Substitution series in a nanobody against a DUF930 domain-containing protein

Target, a DUF930 domain-containing protein from Hyphomicrobiales: MPHISAAPATLLLALVALSAGGLTAAQARSADDQMMRLEPSERIEQVCNTRAMGEVQRGQKGMHPDELVAYAYRDPVVKGAKINAPGAAVRSGGTWYHMAYECETAHEGLDVTRFHYTLGAAIPTSEWGAHYLVGQ

Starting nanobody and initial reference, numbered sequentially along the chain: QVQLVESGGGMVQPGGSLRLSCAASGFFFENKPMSWVRRAPGKGPEWVSDIYGDGSRTNYADSVKGRFTISRDNAKNTLYLQMNSLKPEDTALYYCARLNRRSLRGLSNWGQGTQVTVSS

Modelled complex:
Amino acid sequence: MPHISAAPATLLLALVALSAGGLTAAQARSADDQMMRLEPSERIEQVCNTRAMGEVQRGQKGMHPDELVAYAYRDPVVKGAKINAPGAAVRSGGTWYHMAYECETAHEGLDVTRFHYTLGAAIPTSEWGAHYLVGQ
Amino acid sequence: QVQLVESGGGMVQPGGSLRLSCAASGFFFENKPMSWVRRAPGKGPEWVSDIYGDGSRTNYADSVKGRFTISRDNAKNTLYLQMNSLKPEDTALYYCARLNRRSLRGLSNWGQGTQVTVSS
Repeated sequence: MPHISAAPATLLLALVALSAGGLTAAQARSADDQMMRLEPSERIEQVCNTRAMGEVQRGQKGMHPDELVAYAYRDPVVKGAKINAPGAAVRSGGTWYHMAYECETAHEGLDVTRFHYTLGAAIPTSEWGAHYLVGQ
Repeated sequence: QVQLVESGGGMVQPGGSLRLSCAASGFFFENKPMSWVRRAPGKGPEWVSDIYGDGSRTNYADSVKGRFTISRDNAKNTLYLQMNSLKPEDTALYYCARLNRRSLRGLSNWGQGTQVTVSS
């Protein structure tokens, strides 16, 4: 089978304007407008993925996540304003790691109110292709 | 709603070319792997090509390699399939789909399809 990759490294999805640092107020409103165009479950997933990478960076010494795929090993489940992603994968330093997270949101999915995760083992490179994972 | 709308199909003679488009909405297109799948009359679905979210890598079924080119324009939320040197065997209903994992079971959403007919 041909090689299939997940999402590209790094640039957090709807926050393209973050490439130069902080956002102006007008850019922040435009980002929220773009997020509000997403199907609610997709918006919740994106907001929670962003939070997940930040939590891994804060809580795991030496980690600098630049990509997360919530559906790598199992589809996430969204119910109301909550998402459970038991089969996620997160990349840091060119290595992918198993991850599971639970995330609760508010404000129509724009804000995270509760977040919990577990970080698993490094994923062998031989598994990356089947799960759309790209090293860099 | 997540929506995928294919267009650009039609009737063409063998050796001809067509360009298919897929307009996507309702999800974050630019980090989602995408695929073209086709269904010939009387047959099950056949994977044709896929592309990484950032467009950096592409893959093709052996039957279309060298003739078809998958691409994407993330600014326009659009997926494309350029089909050259078309053969009668390429006659099928062509779908774009979102990919979660590498298999037909990893396809999470499908468009309505666009018909490609290659005949003299």

All structures and effects on binding described here are computed predictions, not laboratory measurements.

1. With p.Glu30Ile and p.Arg98His in place, predicted binding is far weaker than for the reference. Binder Glu30 (CDR1) only grazes target Pro8, whereas binder Arg98 (CDR3) forms a salt bridge with target Glu42. The candidate cannot be placed reliably on the target. Histidine, shorter and mostly uncharged, probably cannot maintain the bridge, but the two substitutions are not tested separately.

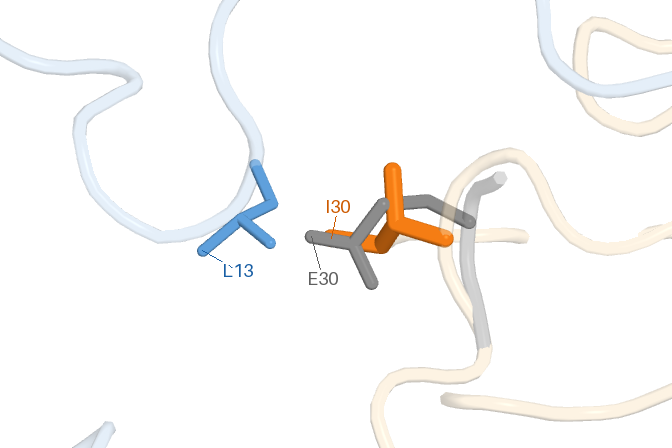
The p.Glu30Ile site near target Leu13, overlaid on the reference pose, with the old side chain gray, the new one orange and the target blue. Only one of the repeated predictions is pictured each time, with dashes for its possible hydrogen bonds; the description keeps to bonds found in a majority of the models.

2. Given p.Asn31Gln, predicted binding rises. In CDR1, Asn31 makes only marginal contact with target Gln46 and Tyr71, while Gln31 hydrogen-bonds to Gln46 in a shifted pose. The extra methylene plausibly brings the amide within reach of its partner. This candidate becomes the reference.

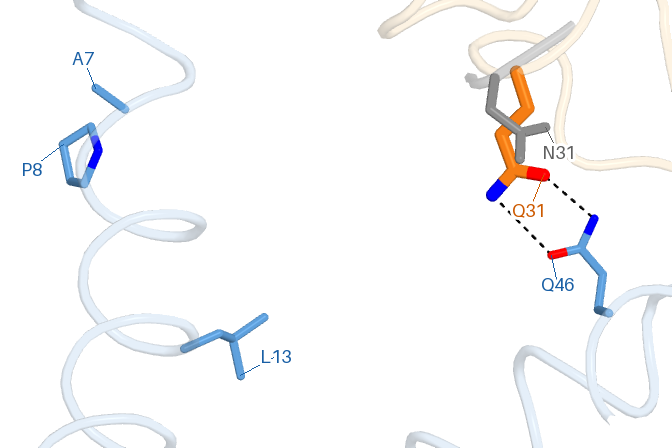
The p.Asn31Gln site with target Ala7, Pro8, Leu13 and Gln46.

3. Under p.Pro33Ala, computed affinity goes down sharply. Pro33 in CDR1 rests against target Tyr132, and with alanine no dependable binding mode emerges. The proline ring may both supply a nonpolar surface for the tyrosine and hold the loop in shape.

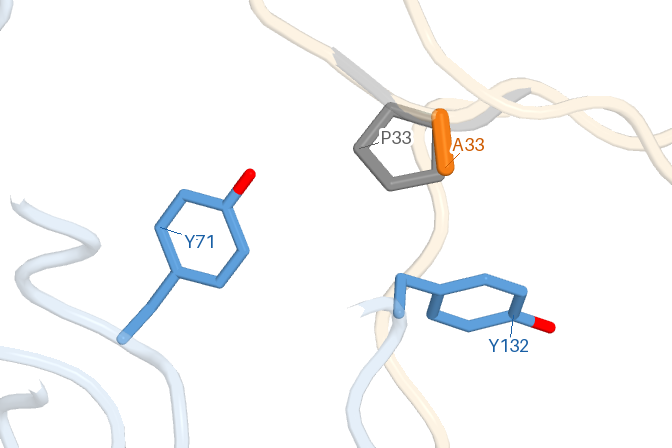
The p.Pro33Ala site on the reference pose, with target Tyr71 and Tyr132.

4. Together, p.Pro33Ala and p.Arg101Gly amount to a large predicted setback. Arg101 in CDR3 forms a salt bridge with target Asp75, hydrogen-bonds to the Tyr71 backbone and lies against Ala72, Tyr73 and His131. Glycine removes that side chain, and the candidate's placement is uncertain. Because p.Pro33Ala is already damaging alone, the cost of losing Arg101 remains unknown.

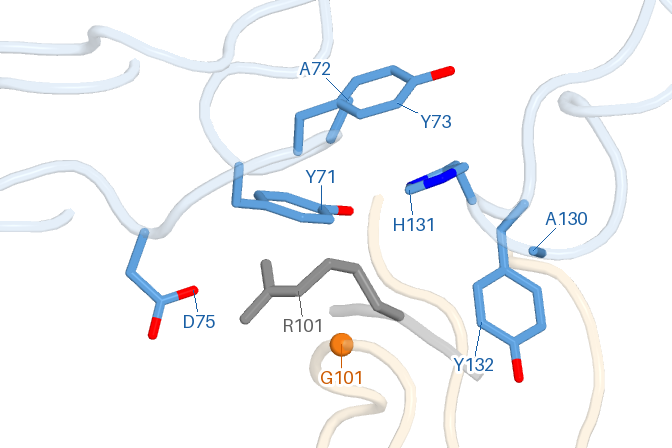
The p.Arg101Gly site on the reference pose, with target residues including Tyr71, Tyr73 and Asp75.

5. The next candidate carries p.Phe27His and p.Arg102Val, which greatly hurt modelled binding. In the reference, Phe27 (CDR1) contacts target Glu42, and Arg102 (CDR3) hydrogen-bonds to the target backbone at Gly129 and Ala130 while resting against Ala130 and Tyr132. The candidate sits differently: its His27 brushes target Tyr132, and its Val102 meets target Met53 and Glu67, with a backbone hydrogen bond to Gln46. Either substitution could be responsible for upsetting the original arrangement.

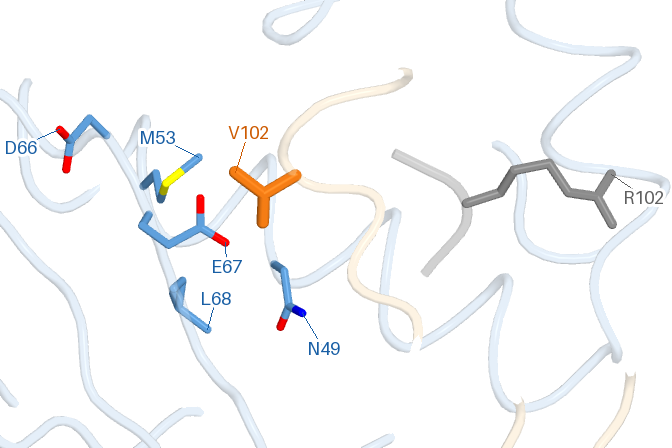
The p.Arg102Val site, with the reference binder overlaid on the new pose, near target residues including Met53 and Glu67.

6. The predicted effect of p.Gly26Trp with p.Arg98Lys is strongly negative. Gly26 in CDR1 shares a main-chain hydrogen bond with target Glu39, a close approach that bulky tryptophan may obstruct. Lysine keeps the charge of binder Arg98 but may lack the reach or geometry to pair with target Glu42. No credible complex is obtained, and the two explanations cannot be separated.

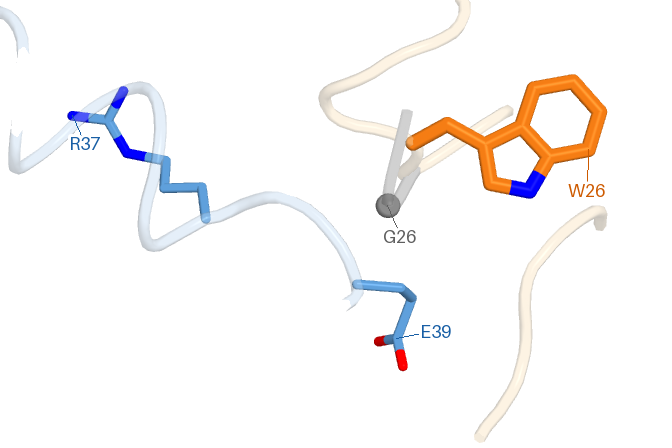
The p.Gly26Trp site on the reference pose, with target Arg37 and Glu39.

7. With p.Asp50Ile in place, binding is expected to be much weaker than for the reference. Asp50 in CDR2 touches and hydrogen-bonds to target Tyr132, whereas the candidate has no well-defined placement. Isoleucine's branched, nonpolar side chain cannot make that bond, which may explain the loss.

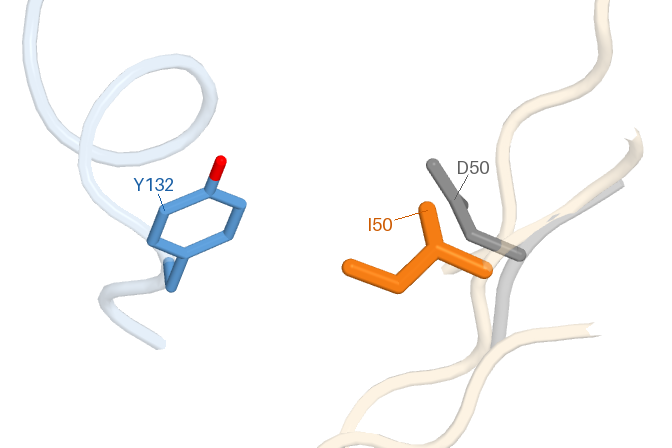
The p.Asp50Ile site with target Tyr132.

8. Given p.Asn100Met and p.Arg102Met, modelled binding drops steeply. In CDR3, Asn100 lies against target Tyr71 and hydrogen-bonds to Asp75, while binder Arg102 engages the target backbone at Gly129 and Ala130. The model yields no trustworthy complex. Methionine probably cannot replace these polar side chains, though the share of each substitution is unresolved.

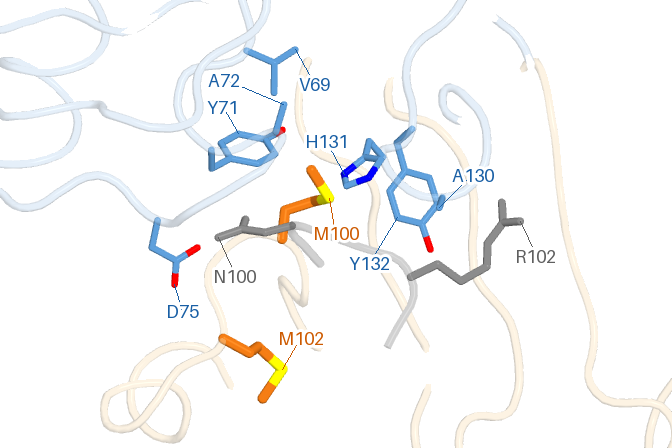
The p.Asn100Met and p.Arg102Met sites on the reference pose, with target residues including Tyr71, Asp75 and Ala130.

9. Under p.Arg102Gln, predicted affinity goes down markedly. The contacts of binder Arg102 with target Gly129, Ala130 and Tyr132 give way to an uncertain pose. This single substitution suggests that polarity is not enough: arginine's length and positive charge may suit the backbone carbonyls of this short helical stretch. That reading also fits the valine and methionine candidates.

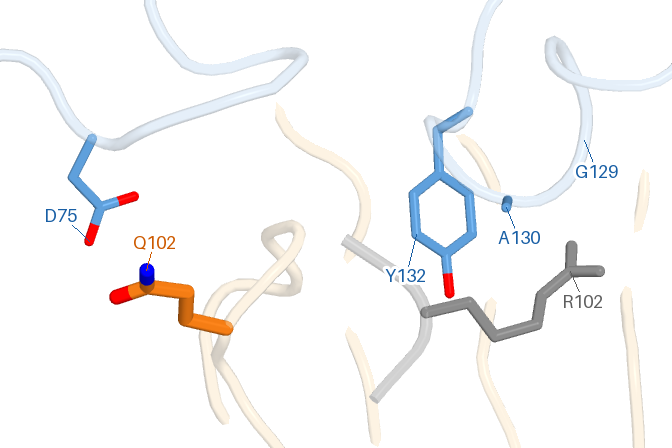
The p.Arg102Gln site on the reference pose, with target Asp75, Gly129, Ala130 and Tyr132.

10. For p.Phe28Leu, the prediction is a major setback. Phe28 in CDR1 nestles against target Met35, Leu38 and Gln46. Leucine keeps the latter contacts but loses Met35, and a new backbone hydrogen bond between binder Gln31 and target Tyr71 does not compensate. The larger aromatic ring appears to cover this partly hydrophobic patch better.

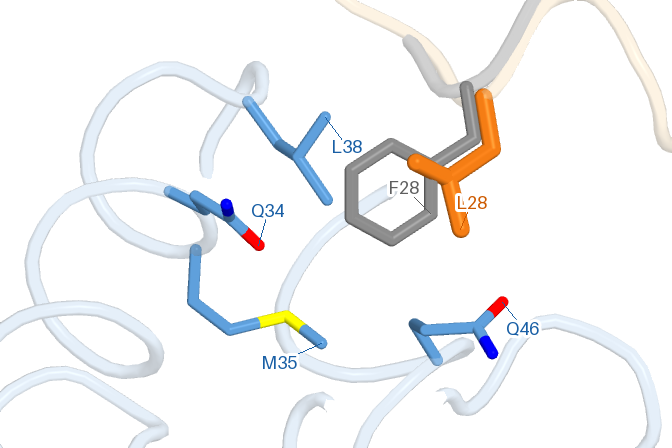
The p.Phe28Leu site with target Gln34, Met35, Leu38 and Gln46.

11. The next candidate carries p.Ser56Ala and p.Arg105Glu, which help predicted binding. Neither position 56 (CDR2) nor position 105 (CDR3) contacts the target consistently, before or after. Elsewhere, binder Arg101 exchanges contact with target His131 for contact with Arg74. The contacts do not clearly explain the gain, and neither substitution can be credited alone. Both enter the reference.

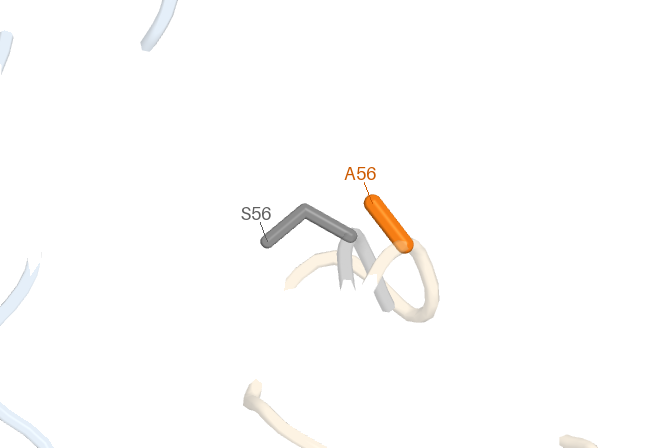
The p.Ser56Ala site, with no target residue close enough to be drawn.

12. The computed effect of p.Leu99Ala on binding is strongly positive. Both leucine and alanine at this CDR3 position sit against target Tyr132, so no new contact accounts for the gain. The smaller side chain may let the tyrosine settle more comfortably among the surrounding binder residues. This candidate becomes the reference.

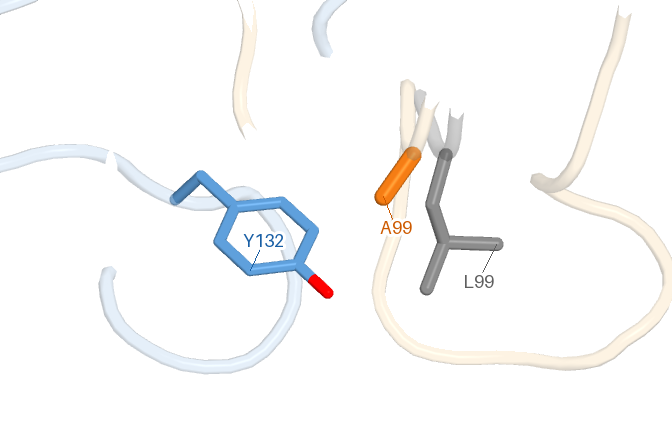
The p.Leu99Ala site with target Tyr132.

13. With p.Asp50Asn in place, predicted binding is about the same as for the reference. Asparagine preserves the packing and hydrogen bond with target Tyr132, although binder Arg102 loses its bond to the backbone of target Gly129. Taken with the isoleucine result, this suggests that position 50 needs a small hydrogen-bonding group more than a negative charge. The reference keeps Asp50.

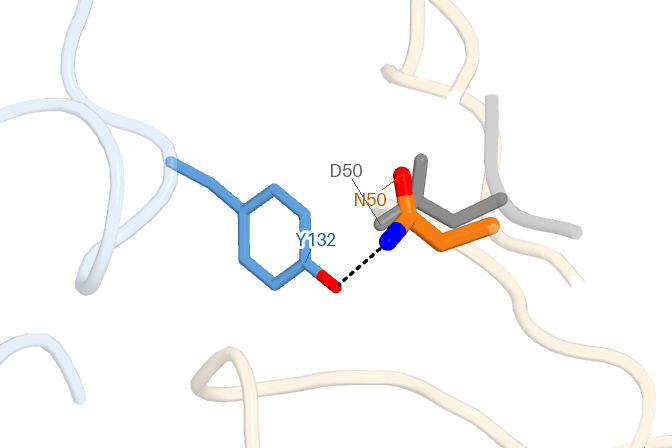
The p.Asp50Asn site with target Tyr132.

14. Given p.Arg57Asn, modelled binding stays level. Arg57 in CDR2 leans on target Val134, whereas asparagine makes no persistent contact. That interaction therefore seems dispensable, and the reference is unchanged.

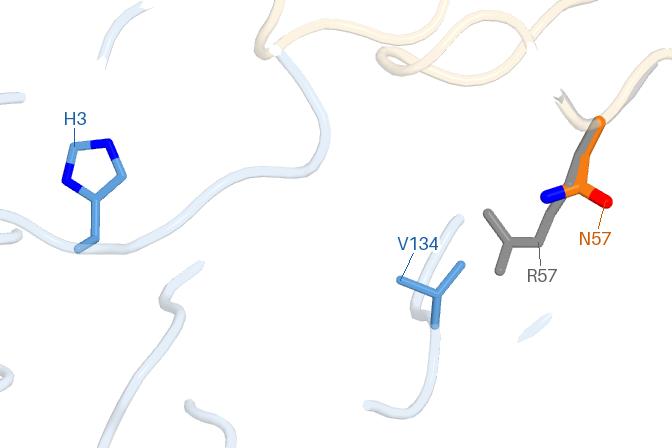
The p.Arg57Asn site with target His3 and Val134.

15. Under p.Pro33Lys, expected affinity falls substantially. The contact between binder Pro33 and target Tyr132 again gives way to an unreliable placement. Since both small alanine and long, charged lysine fare poorly, proline's particular shape and rigidity probably matter.

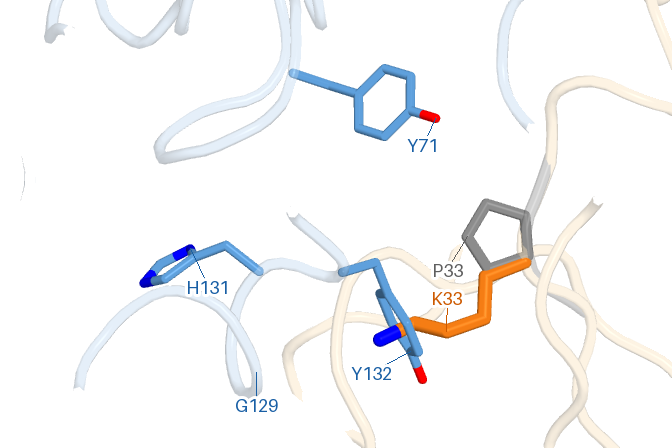
The p.Pro33Lys site on the reference pose, with target Tyr71, Gly129, His131 and Tyr132.

16. For p.Glu30Phe, the prediction is a neutral change. Binder Glu30 skims target Leu11, and phenylalanine only skims Leu12. Tolerance of such different side chains suggests a peripheral position, and points to p.Arg98His as the likelier cause of the loss in candidate 1. The substitution is not retained.

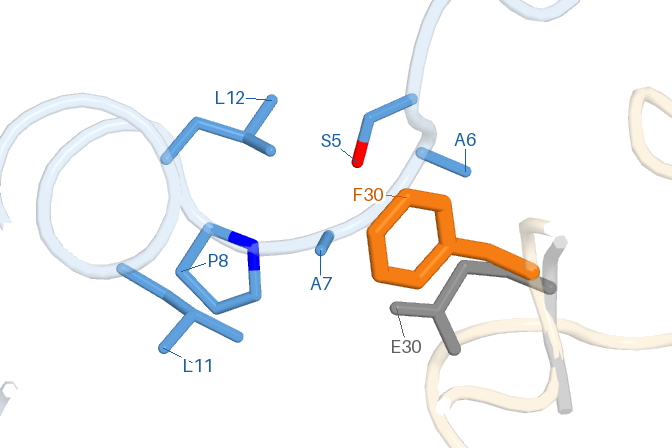
The p.Glu30Phe site with target residues including Pro8, Leu11 and Leu12.

The best design overall is candidate 12, which carries p.Asn31Gln, p.Ser56Ala, p.Leu99Ala and p.Arg105Glu. Its interface is modelled with confidence, and it is predicted to bind far better than the starting nanobody.

Final sequence: QVQLVESGGGMVQPGGSLRLSCAASGFFFEQKPMSWVRRAPGKGPEWVSDIYGDGARTNYADSVKGRFTISRDNAKNTLYLQMNSLKPEDTALYYCARANRRSLEGLSNWGQGTQVTVSS

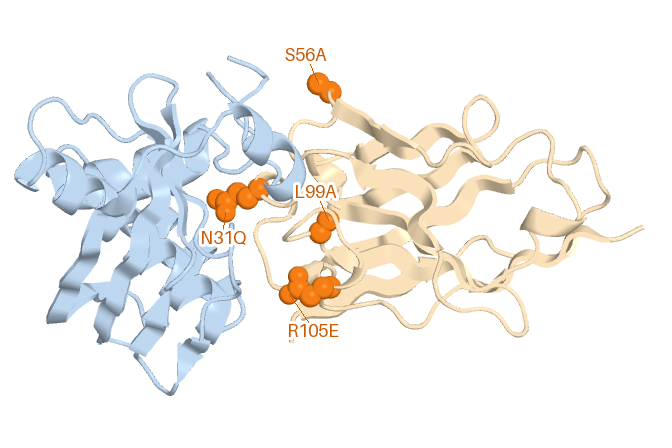
The final complex, with the target pale blue, the binder pale orange and side chains that differ from the start as orange spheres.

The predictions favor a binder that surrounds target Tyr132 with proline at position 33, aspartate or asparagine at 50, a small alanine at 99 and arginine at 102. Near target Met35 and Gln46, they favor an aromatic Phe28 and a Gln31 long enough to hydrogen-bond. Binder Gly26, Phe27 and Arg98 engage target Glu39 and Glu42, while binder Asn100 and Arg101 engage the target loop from Tyr71 to Asp75. These appear worth keeping, although they are altered only in paired substitutions. Binder Ala56 and Glu105 are favored as a pair, and positions 30 and 57 tolerate the single changes tried. The predictions argue against replacing Pro33 or Arg102, shrinking Phe28, or putting nonpolar side chains in place of the central hydrogen-bonding ones.